Design review of a minibinder against adenosylcobinamide kinase

This site on adenosylcobinamide kinase from Lachnospiraceae mixes aromatic side chains, glycine-rich loops and charges of both signs. A binder has to cover nonpolar surface while compensating the polar groups it takes out of water. All structures and binding outcomes here are computed predictions, and none is measured.

Target sequence: MIVFVLGIPDSGKSSKAEEIAVRLAGDGRKIYIATMIPFGEEGKKRVEKHRKLRAGKGFETIECPVKIQSLIEDFSVYSDNSTKTENMSGIHPQSQDTCLLECMSNLVGNEMHSDDNSKLSDDEFVKYITQSVKAFGKSVKNLVIVSNSFSLEGEGYDEDTKRYTRLIDLVNNDLKKYADEVYEFLDERWTHN

Starting binder, with 63 residues in three helices and their loops: MSSSEKIRRKTVKAVNSGKVAKEDAAELFQLVLQYLDDDDDDDDEEELERAFEEFVREMRRRR

Predicted structure:
């Protein structure tokens, strides 16, 4: 099942998405996928604080700032049975897991600044991001995707910022059409479609 | 004040004043957005200002 959770920064969308993931998982494993790259010592402290809070709700945490498709289980990794269970490959999401991906605005920002993606058009970039997330979502039982809703109002933005926010909007519109359920924070309340 | 407007005021001002290079403007926007997305419901403008100053300082150091 694919659920898309969309809201402004102060909407409580993280708590909303966590509640949905807990409900969908039931007794199953819950994995939080962090796309945020911590910035400075304050960023590191915030990441550690939130990791502990989510562990208290039964989430295991994976950091994946780019290339969400890399979380899809790779049979070539498992073919090296000499190191399979004790190796440093970490936690891999599996077909019975419920995953919470937070968030698309960080993933877009991280990926648009990647050298691998520097030559992509807006359309090519949006297809790459959305197809990566969709492919990952098919490999697990449930995926809850979190993103920011906002619009650029006013003036003075440079072209790099305009591109960033445009790419987020395009990704959001695509995922809204794809998801099985959409929760959106509008007019100071949650809507469900 | 909306989250979009808070982000706009800080990022546009920093870029227009030359504190932050135009090439770094989207990254600065992303960092402020990440800060506002923190589920610590932080309305303390002083904490936001301190975080913003750190973002600008680190970006300038990278030059």
């Amino acid at each position: 099942m694919i659920v898309f959770v969309l809201g402004i920064p102060d909407s409580g969308k993280s708590s909303k998405a966590e509640e949905i993931a807990v409900r969908l998982a039931g007794d199953g494993r819950k994995i939080y996928i962090a796309t945020m790259i911590p910035f400075g010592e304050e960023g590191k402290k915030r990441v550690e604080k939130h990791r502990k809070l989510r562990a208290g709700k039964g989430f295991e945490t994976i950091e994946c700032p780019v290339k969400i498709q890399s979380l899809i289980e790779d049979f070539s990794v498992y073919s090296d049975n000499s190191t399979k269970t004790e190796n440093m490959s970490g936690i891999h999401p599996q077909s019975q897991d419920t995953c919470l991906l937070e968030c698309m605005s960080n993933l877009v920002g991280n990926e648009m600044h990647s050298d691998d993606n520097s030559k992509l058009s807006d359309d090519e970039f949006v297809k790459y991001i959305t197809q990566s997330v969709k492919a990952f979502g098919k490999s697990v039982k449930n995926l809850v995707i979190v993103s920011n809703s906002f619009s650029l109002e006013g003036e003075g933005y440079d072209e790099d910022t305009k591109r960033y926010t445009r790419l987020i909007d395009l990704v959001n519109n695509d995922l809204k059409k794809y998801a099985d359920e959409v929760y959106e924070f509008l007019d100071e309340r949650w809507t469900h479609n | 004040m909306s989250s979009s407007e808070k982000i706009r005021r800080k990022t546009v001002k920093a870029v227009n004043s030359g504190k932050v290079a135009k090439e770094d403007a989207a990254e600065l926007f992303q960092l402020v957005l990440q800060y506002l997305d923190d589920d610590d419901d932080d309305d303390d403008e002083e904490e936001l200002e301190r975080a913003f100053e750190e973002f600008v300082r680190e970006m300038r150091r990278r030059r």

Each round mutates the parent sequence, meaning the best design so far.

Round 1 puts lysine in place of Arg8, serine in place of Gln30 and phenylalanine in place of Leu31. On the target, the arginine touches Gly154 and Tyr157, the glutamine Gly109, Asn110 and Tyr164, and the leucine Phe39. The variant scores far below the parent sequence. No reliable pose emerges, and the three effects cannot be separated.

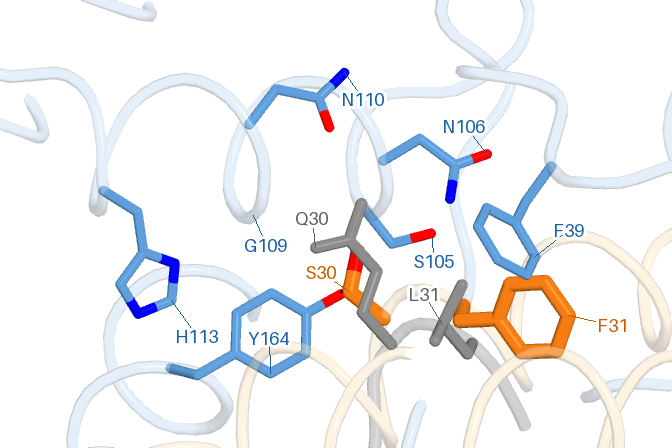
Serine in place of Gln30 and phenylalanine in place of Leu31 near target Phe39, Asn110 and Tyr164, with old side chains gray, new ones orange and target residues blue. Dashes in these pictures mark polar contacts in a single prediction; the text goes by what most predictions agree on, which may be fewer bonds.

Round 2 tries glutamine in place of Asp38, which forms a salt bridge with target Arg46 and a hydrogen bond with His50. Predicted affinity is much lower. Glutamine reaches target Tyr32, Met36 and His50, but a neutral amide probably cannot replace the charge pairing.

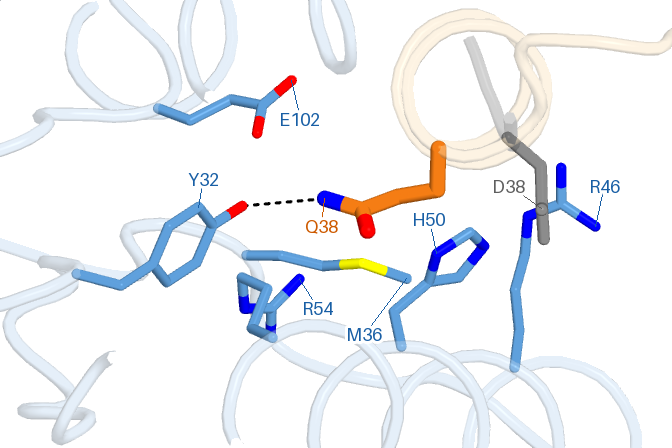
Glutamine in place of Asp38, with target Tyr32, Met36, Arg46 and His50.

Round 3 has glutamate in place of Asp37, a partner of target Lys13 and Asn148. Predicted affinity is essentially unchanged, and the parent sequence stays. Both the salt bridge and the hydrogen bond survive, suggesting that either acid serves, although the longer one approaches the like charge of target Glu102.

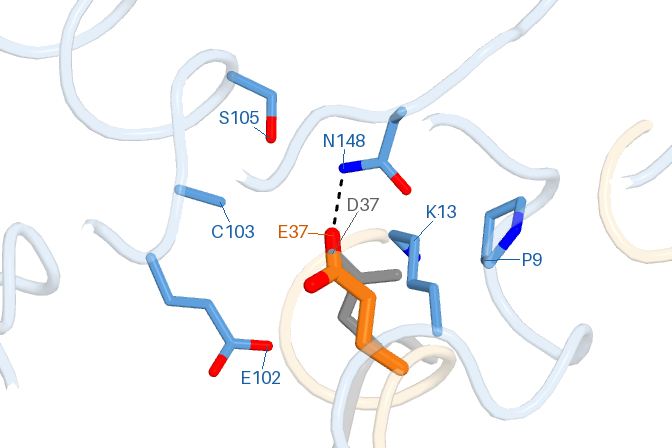
Glutamate in place of Asp37, with target Lys13, Glu102 and Asn148.

Round 4 combines phenylalanine in place of Leu33, threonine in place of Asp38 and proline in place of Arg62. The leucine rests on target Asn148 and Phe150, the aspartate pairs with Arg46, and the arginine has no lasting contact. The set is predicted to destabilize the complex greatly. The binder's placement is uncertain; losing the acid may contribute, as in round 2.

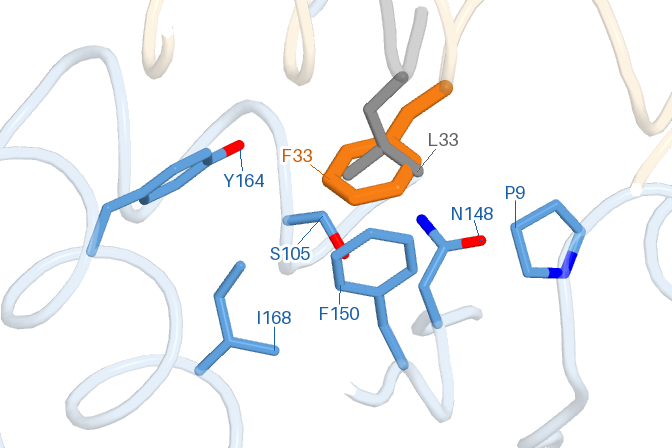
Phenylalanine in place of Leu33, with target Pro9, Asn148 and Phe150.

Round 5 puts tyrosine in place of Arg8, which lies against target Gly154 and Tyr157. This variant is predicted to bind more weakly. The ring only grazes target Phe150, so arginine's long, flexible side chain may follow this loop better.

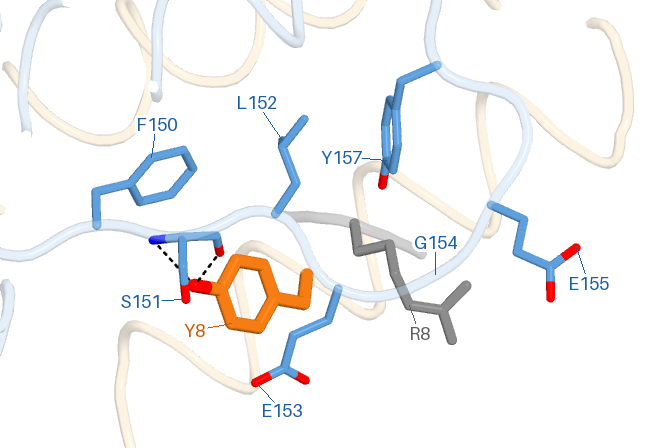
Tyrosine in place of Arg8, with target Phe150, Gly154 and Tyr157.

Round 6 brings aspartate in place of Glu27, leucine in place of Phe55 and glutamate in place of Arg62. Of the old residues, only the phenylalanine steadily contacts the target, at Phe39. The result scores far below the parent sequence. Lost aromatic packing is a possible cause, but there is no dependable pose to confirm it.

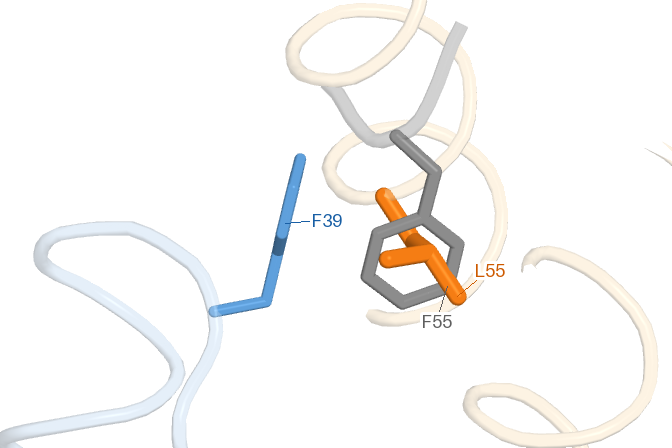
Leucine in place of Phe55, beside target Phe39.

Round 7 tests methionine in place of Gln30, which lies against target Gly109 and Tyr164 and hydrogen-bonds to Asn110. Predicted affinity is far lower. Methionine preserves the packing but loses the hydrogen bond, which points to a need for the amide.

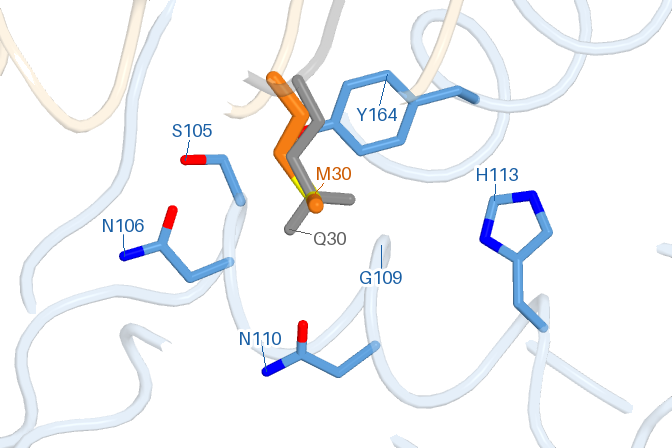
Methionine in place of Gln30, with target Gly109, Asn110 and Tyr164.

Round 8 introduces methionine in place of Ser4, valine in place of Phe29 and proline in place of Leu33. On the target, the serine bonds to the Ser151 backbone, the phenylalanine nests among Phe150, Leu152, Tyr157, Thr161, Tyr164 and Thr165, and the leucine meets Asn148 and Phe150. Together the mutations are predicted to destabilize the complex. Methionine lies along target Phe150 to Leu152 and proline meets Pro9 and Phe150, but valine retains only Tyr164. An underfilled pocket and a proline within a helix could both contribute.

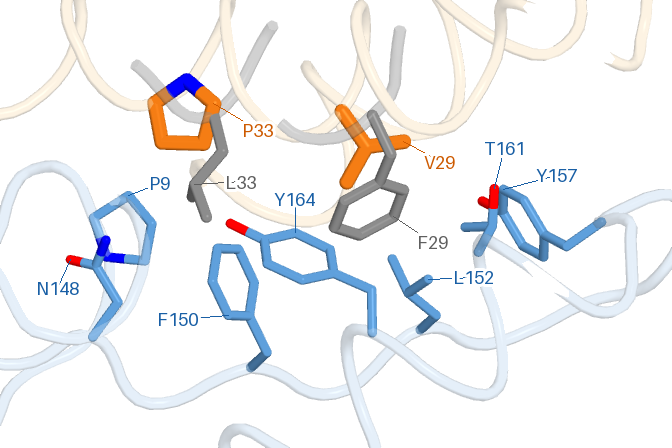
Valine in place of Phe29 and proline in place of Leu33, with target Phe150, Tyr157 and Tyr164.

Round 9 pairs lysine in place of Arg8, which touches target Gly154 and Tyr157, with asparagine in place of Leu33, which touches target Asn148 and Phe150. The pair scores below the parent sequence. Asparagine hydrogen-bonds to target Ser105 and Asn148, while lysine finds no stable partner. The lost loop contact may matter, though neither mutation is isolated here.

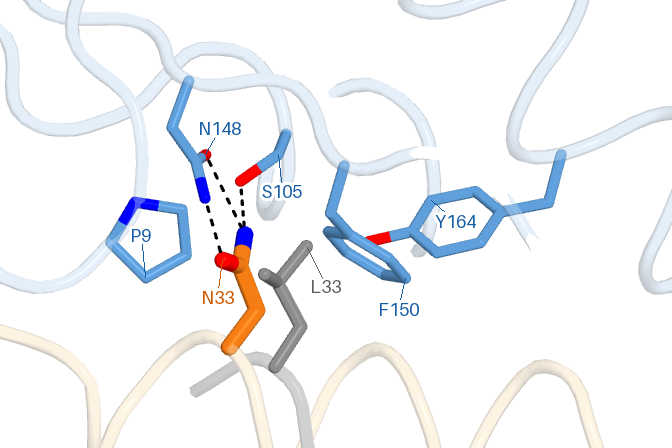
Asparagine in place of Leu33, with target Ser105, Asn148 and Phe150.

Round 10 puts glycine in place of Phe29, the ring seated among target Phe150, Tyr157 and Tyr164. The binder is predicted to bind much more weakly and cannot be placed reliably. Glycine probably both empties the pocket and loosens the helix.

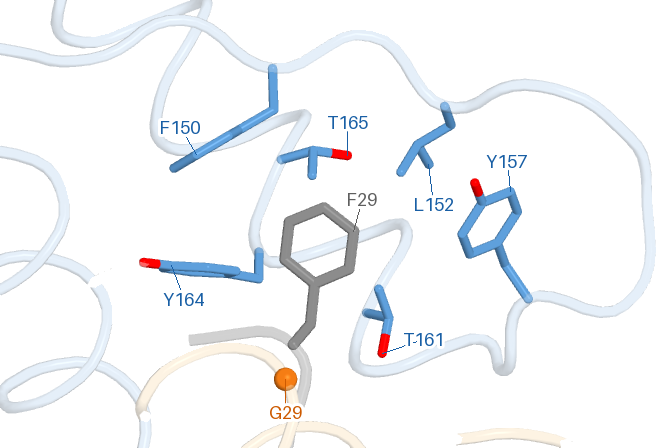
Glycine in place of Phe29, with target Phe150, Tyr157 and Tyr164.

Round 11 tries valine in place of Phe55, which leans on target Phe39. Predicted affinity is lower. Valine hardly reaches that ring and is likely too short to cover it.

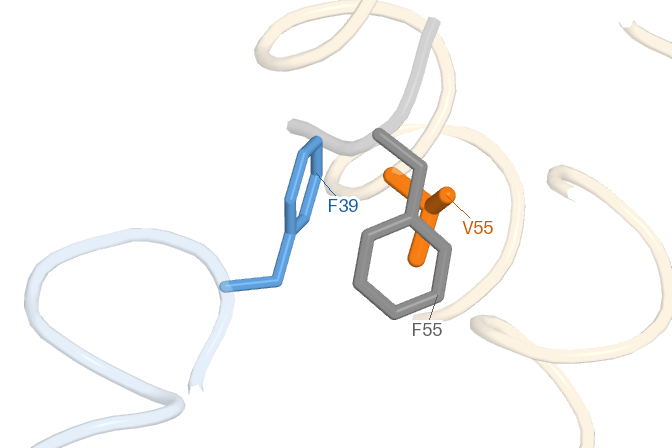
Valine in place of Phe55, beside target Phe39.

Round 12 has proline in place of Asp39, a loop residue without a consistent target contact. It scores far below the parent sequence and yields no trustworthy pose. The contacts do not explain this; proline may restrict the loop's shape.

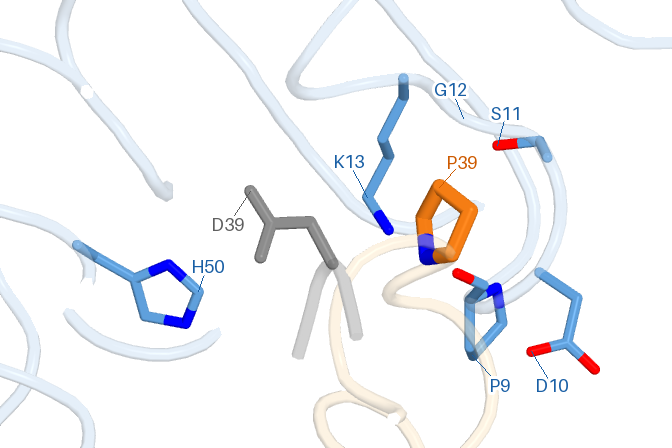
Proline in place of Asp39, overlaid on the earlier pose near target Asp10, Gly12 and Lys13.

Round 13 puts tyrosine in place of Asp40, which forms a salt bridge with target Lys49. The mutation is predicted to stabilize the complex and is carried forward. The backbones of binder Tyr40 and Leu36 now hydrogen-bond to target Asp10, and binder Glu47 takes over the salt bridge. The benefit may come from a resettled loop more than from the ring itself.

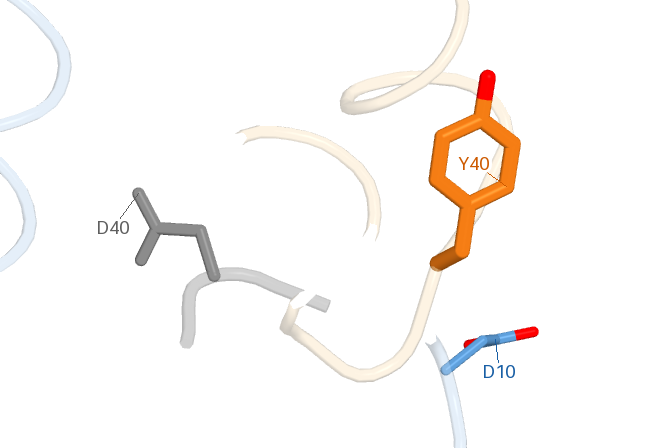
Tyrosine in place of Asp40 near target Asp10, with the old binder overlaid on the new pose.

Round 14 combines serine in place of Ala25, valine in place of Ala26 and glutamate in place of Asp39. On the target, the first alanine brushes Asp158 and Thr161, the second rests on Asp160, and the aspartate skims Asp10, Gly12 and Ser15. Predicted affinity is higher, and all three enter the parent sequence. Serine hydrogen-bonds to target Asp158 and Thr161, valine extends to His113 and Tyr164, and glutamate lightly touches Ser14 and Ser15. Added polar bonds and fuller packing plausibly share the credit.

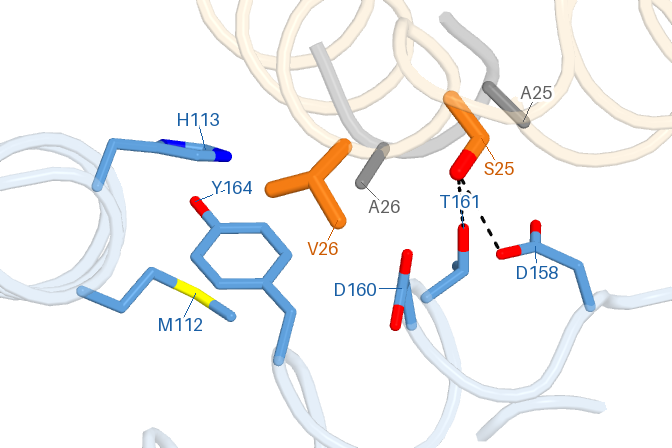
Valine in place of Ala26 and serine in place of Ala25, with target His113, Asp158, Thr161 and Tyr164.

Round 15 introduces tyrosine in place of Lys22, valine in place of Tyr40 and tryptophan in place of Glu47. The lysine touches target Asp158, binder Tyr40 now meets target Glu18, Leu53 and Lys57, and the glutamate pairs with target Arg46 and Lys49. This variant is predicted to bind far more weakly. Without a credible pose, the removal of those salt bridges is only one candidate cause.

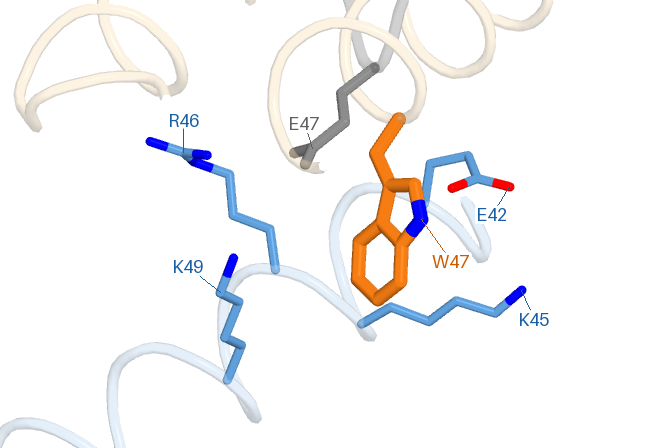
Tryptophan in place of Glu47, with target Glu42, Arg46 and Lys49.

Round 16 tests histidine in place of Gln30, the hydrogen-bond partner of target Asn110. It scores below the parent sequence. Like methionine, histidine stays against target Gly109 and Tyr164 without making that bond, so glutamine's geometry seems to matter as well as its polarity.

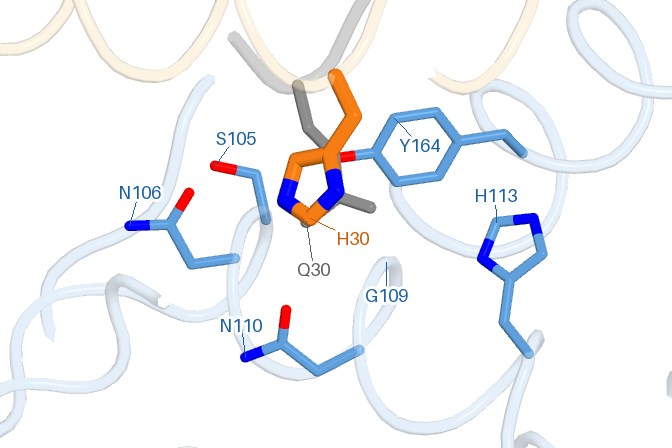
Histidine in place of Gln30, with target Gly109, Asn110 and Tyr164.

Round 17 pairs aspartate in place of Ser4, now only brushing target Ser151 and Tyr157, with proline in place of Asp44, which forms a salt bridge with target Arg46. The variant is predicted to bind more tightly and becomes the parent sequence. Aspartate touches target Pro9 and hydrogen-bonds to both the backbone and side chain of Ser151. Proline makes no lasting contact but may suit the start of the third helix. Either mutation could be responsible.

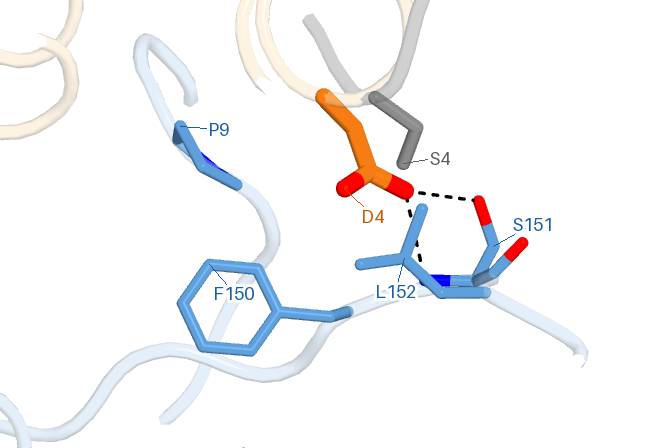
Aspartate in place of Ser4, with target Pro9 and Ser151.

Round 18 puts asparagine in place of Leu33, which now contacts target Pro9, Asn148 and Phe150. It scores about level with the parent sequence, and leucine stays. Asparagine keeps target Phe150 and hydrogen-bonds to Asn148, perhaps offsetting lost packing. This hints that lysine caused the drop in round 9, although the parent sequence differs.

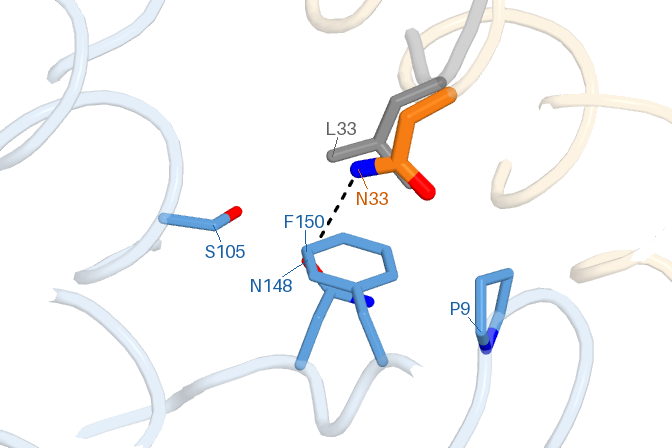
Asparagine in place of Leu33, with target Pro9, Asn148 and Phe150.

The best design comes from round 17 and carries Asp4, Ser25, Val26, Glu39, Tyr40 and Pro44. It scores far above the starting binder, with a confidently modelled interface.

Final sequence: MSSDEKIRRKTVKAVNSGKVAKEDSVELFQLVLQYLDDEYDDDPEEELERAFEEFVREMRRRR

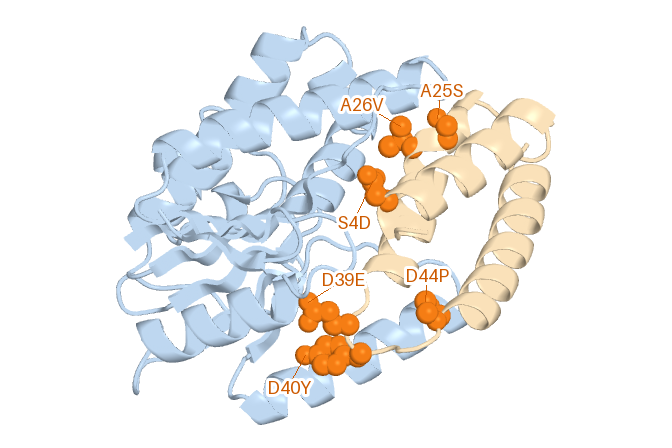
The final complex, with the target pale blue, the binder pale orange and side chains that differ from the start as orange spheres.

The predictions favor an interface built on the binder's second helix. It offers a large aromatic at position 29 for target Phe150, Tyr157 and Tyr164, glutamine at 30 for target Asn110, and either acid at 37 for target Lys13. Position 33 accepts leucine or asparagine. Elsewhere, they favor binder Asp38 against target Arg46 and His50, binder Arg8 along target Tyr157, and binder Phe55 on target Phe39.

At the edges, the predictions prefer tyrosine at binder position 40. Binder Ser25, Val26 and Glu39 are supported only as a group, with the glutamate finally bonding to the target backbone from Lys13 to Ser15, and binder Asp4 and Pro44 only as a pair. The changes to avoid, on the same computed evidence, are shrinking the aromatics at 29 and 55, neutralizing position 38, replacing Gln30 or Arg8, and putting proline at 39.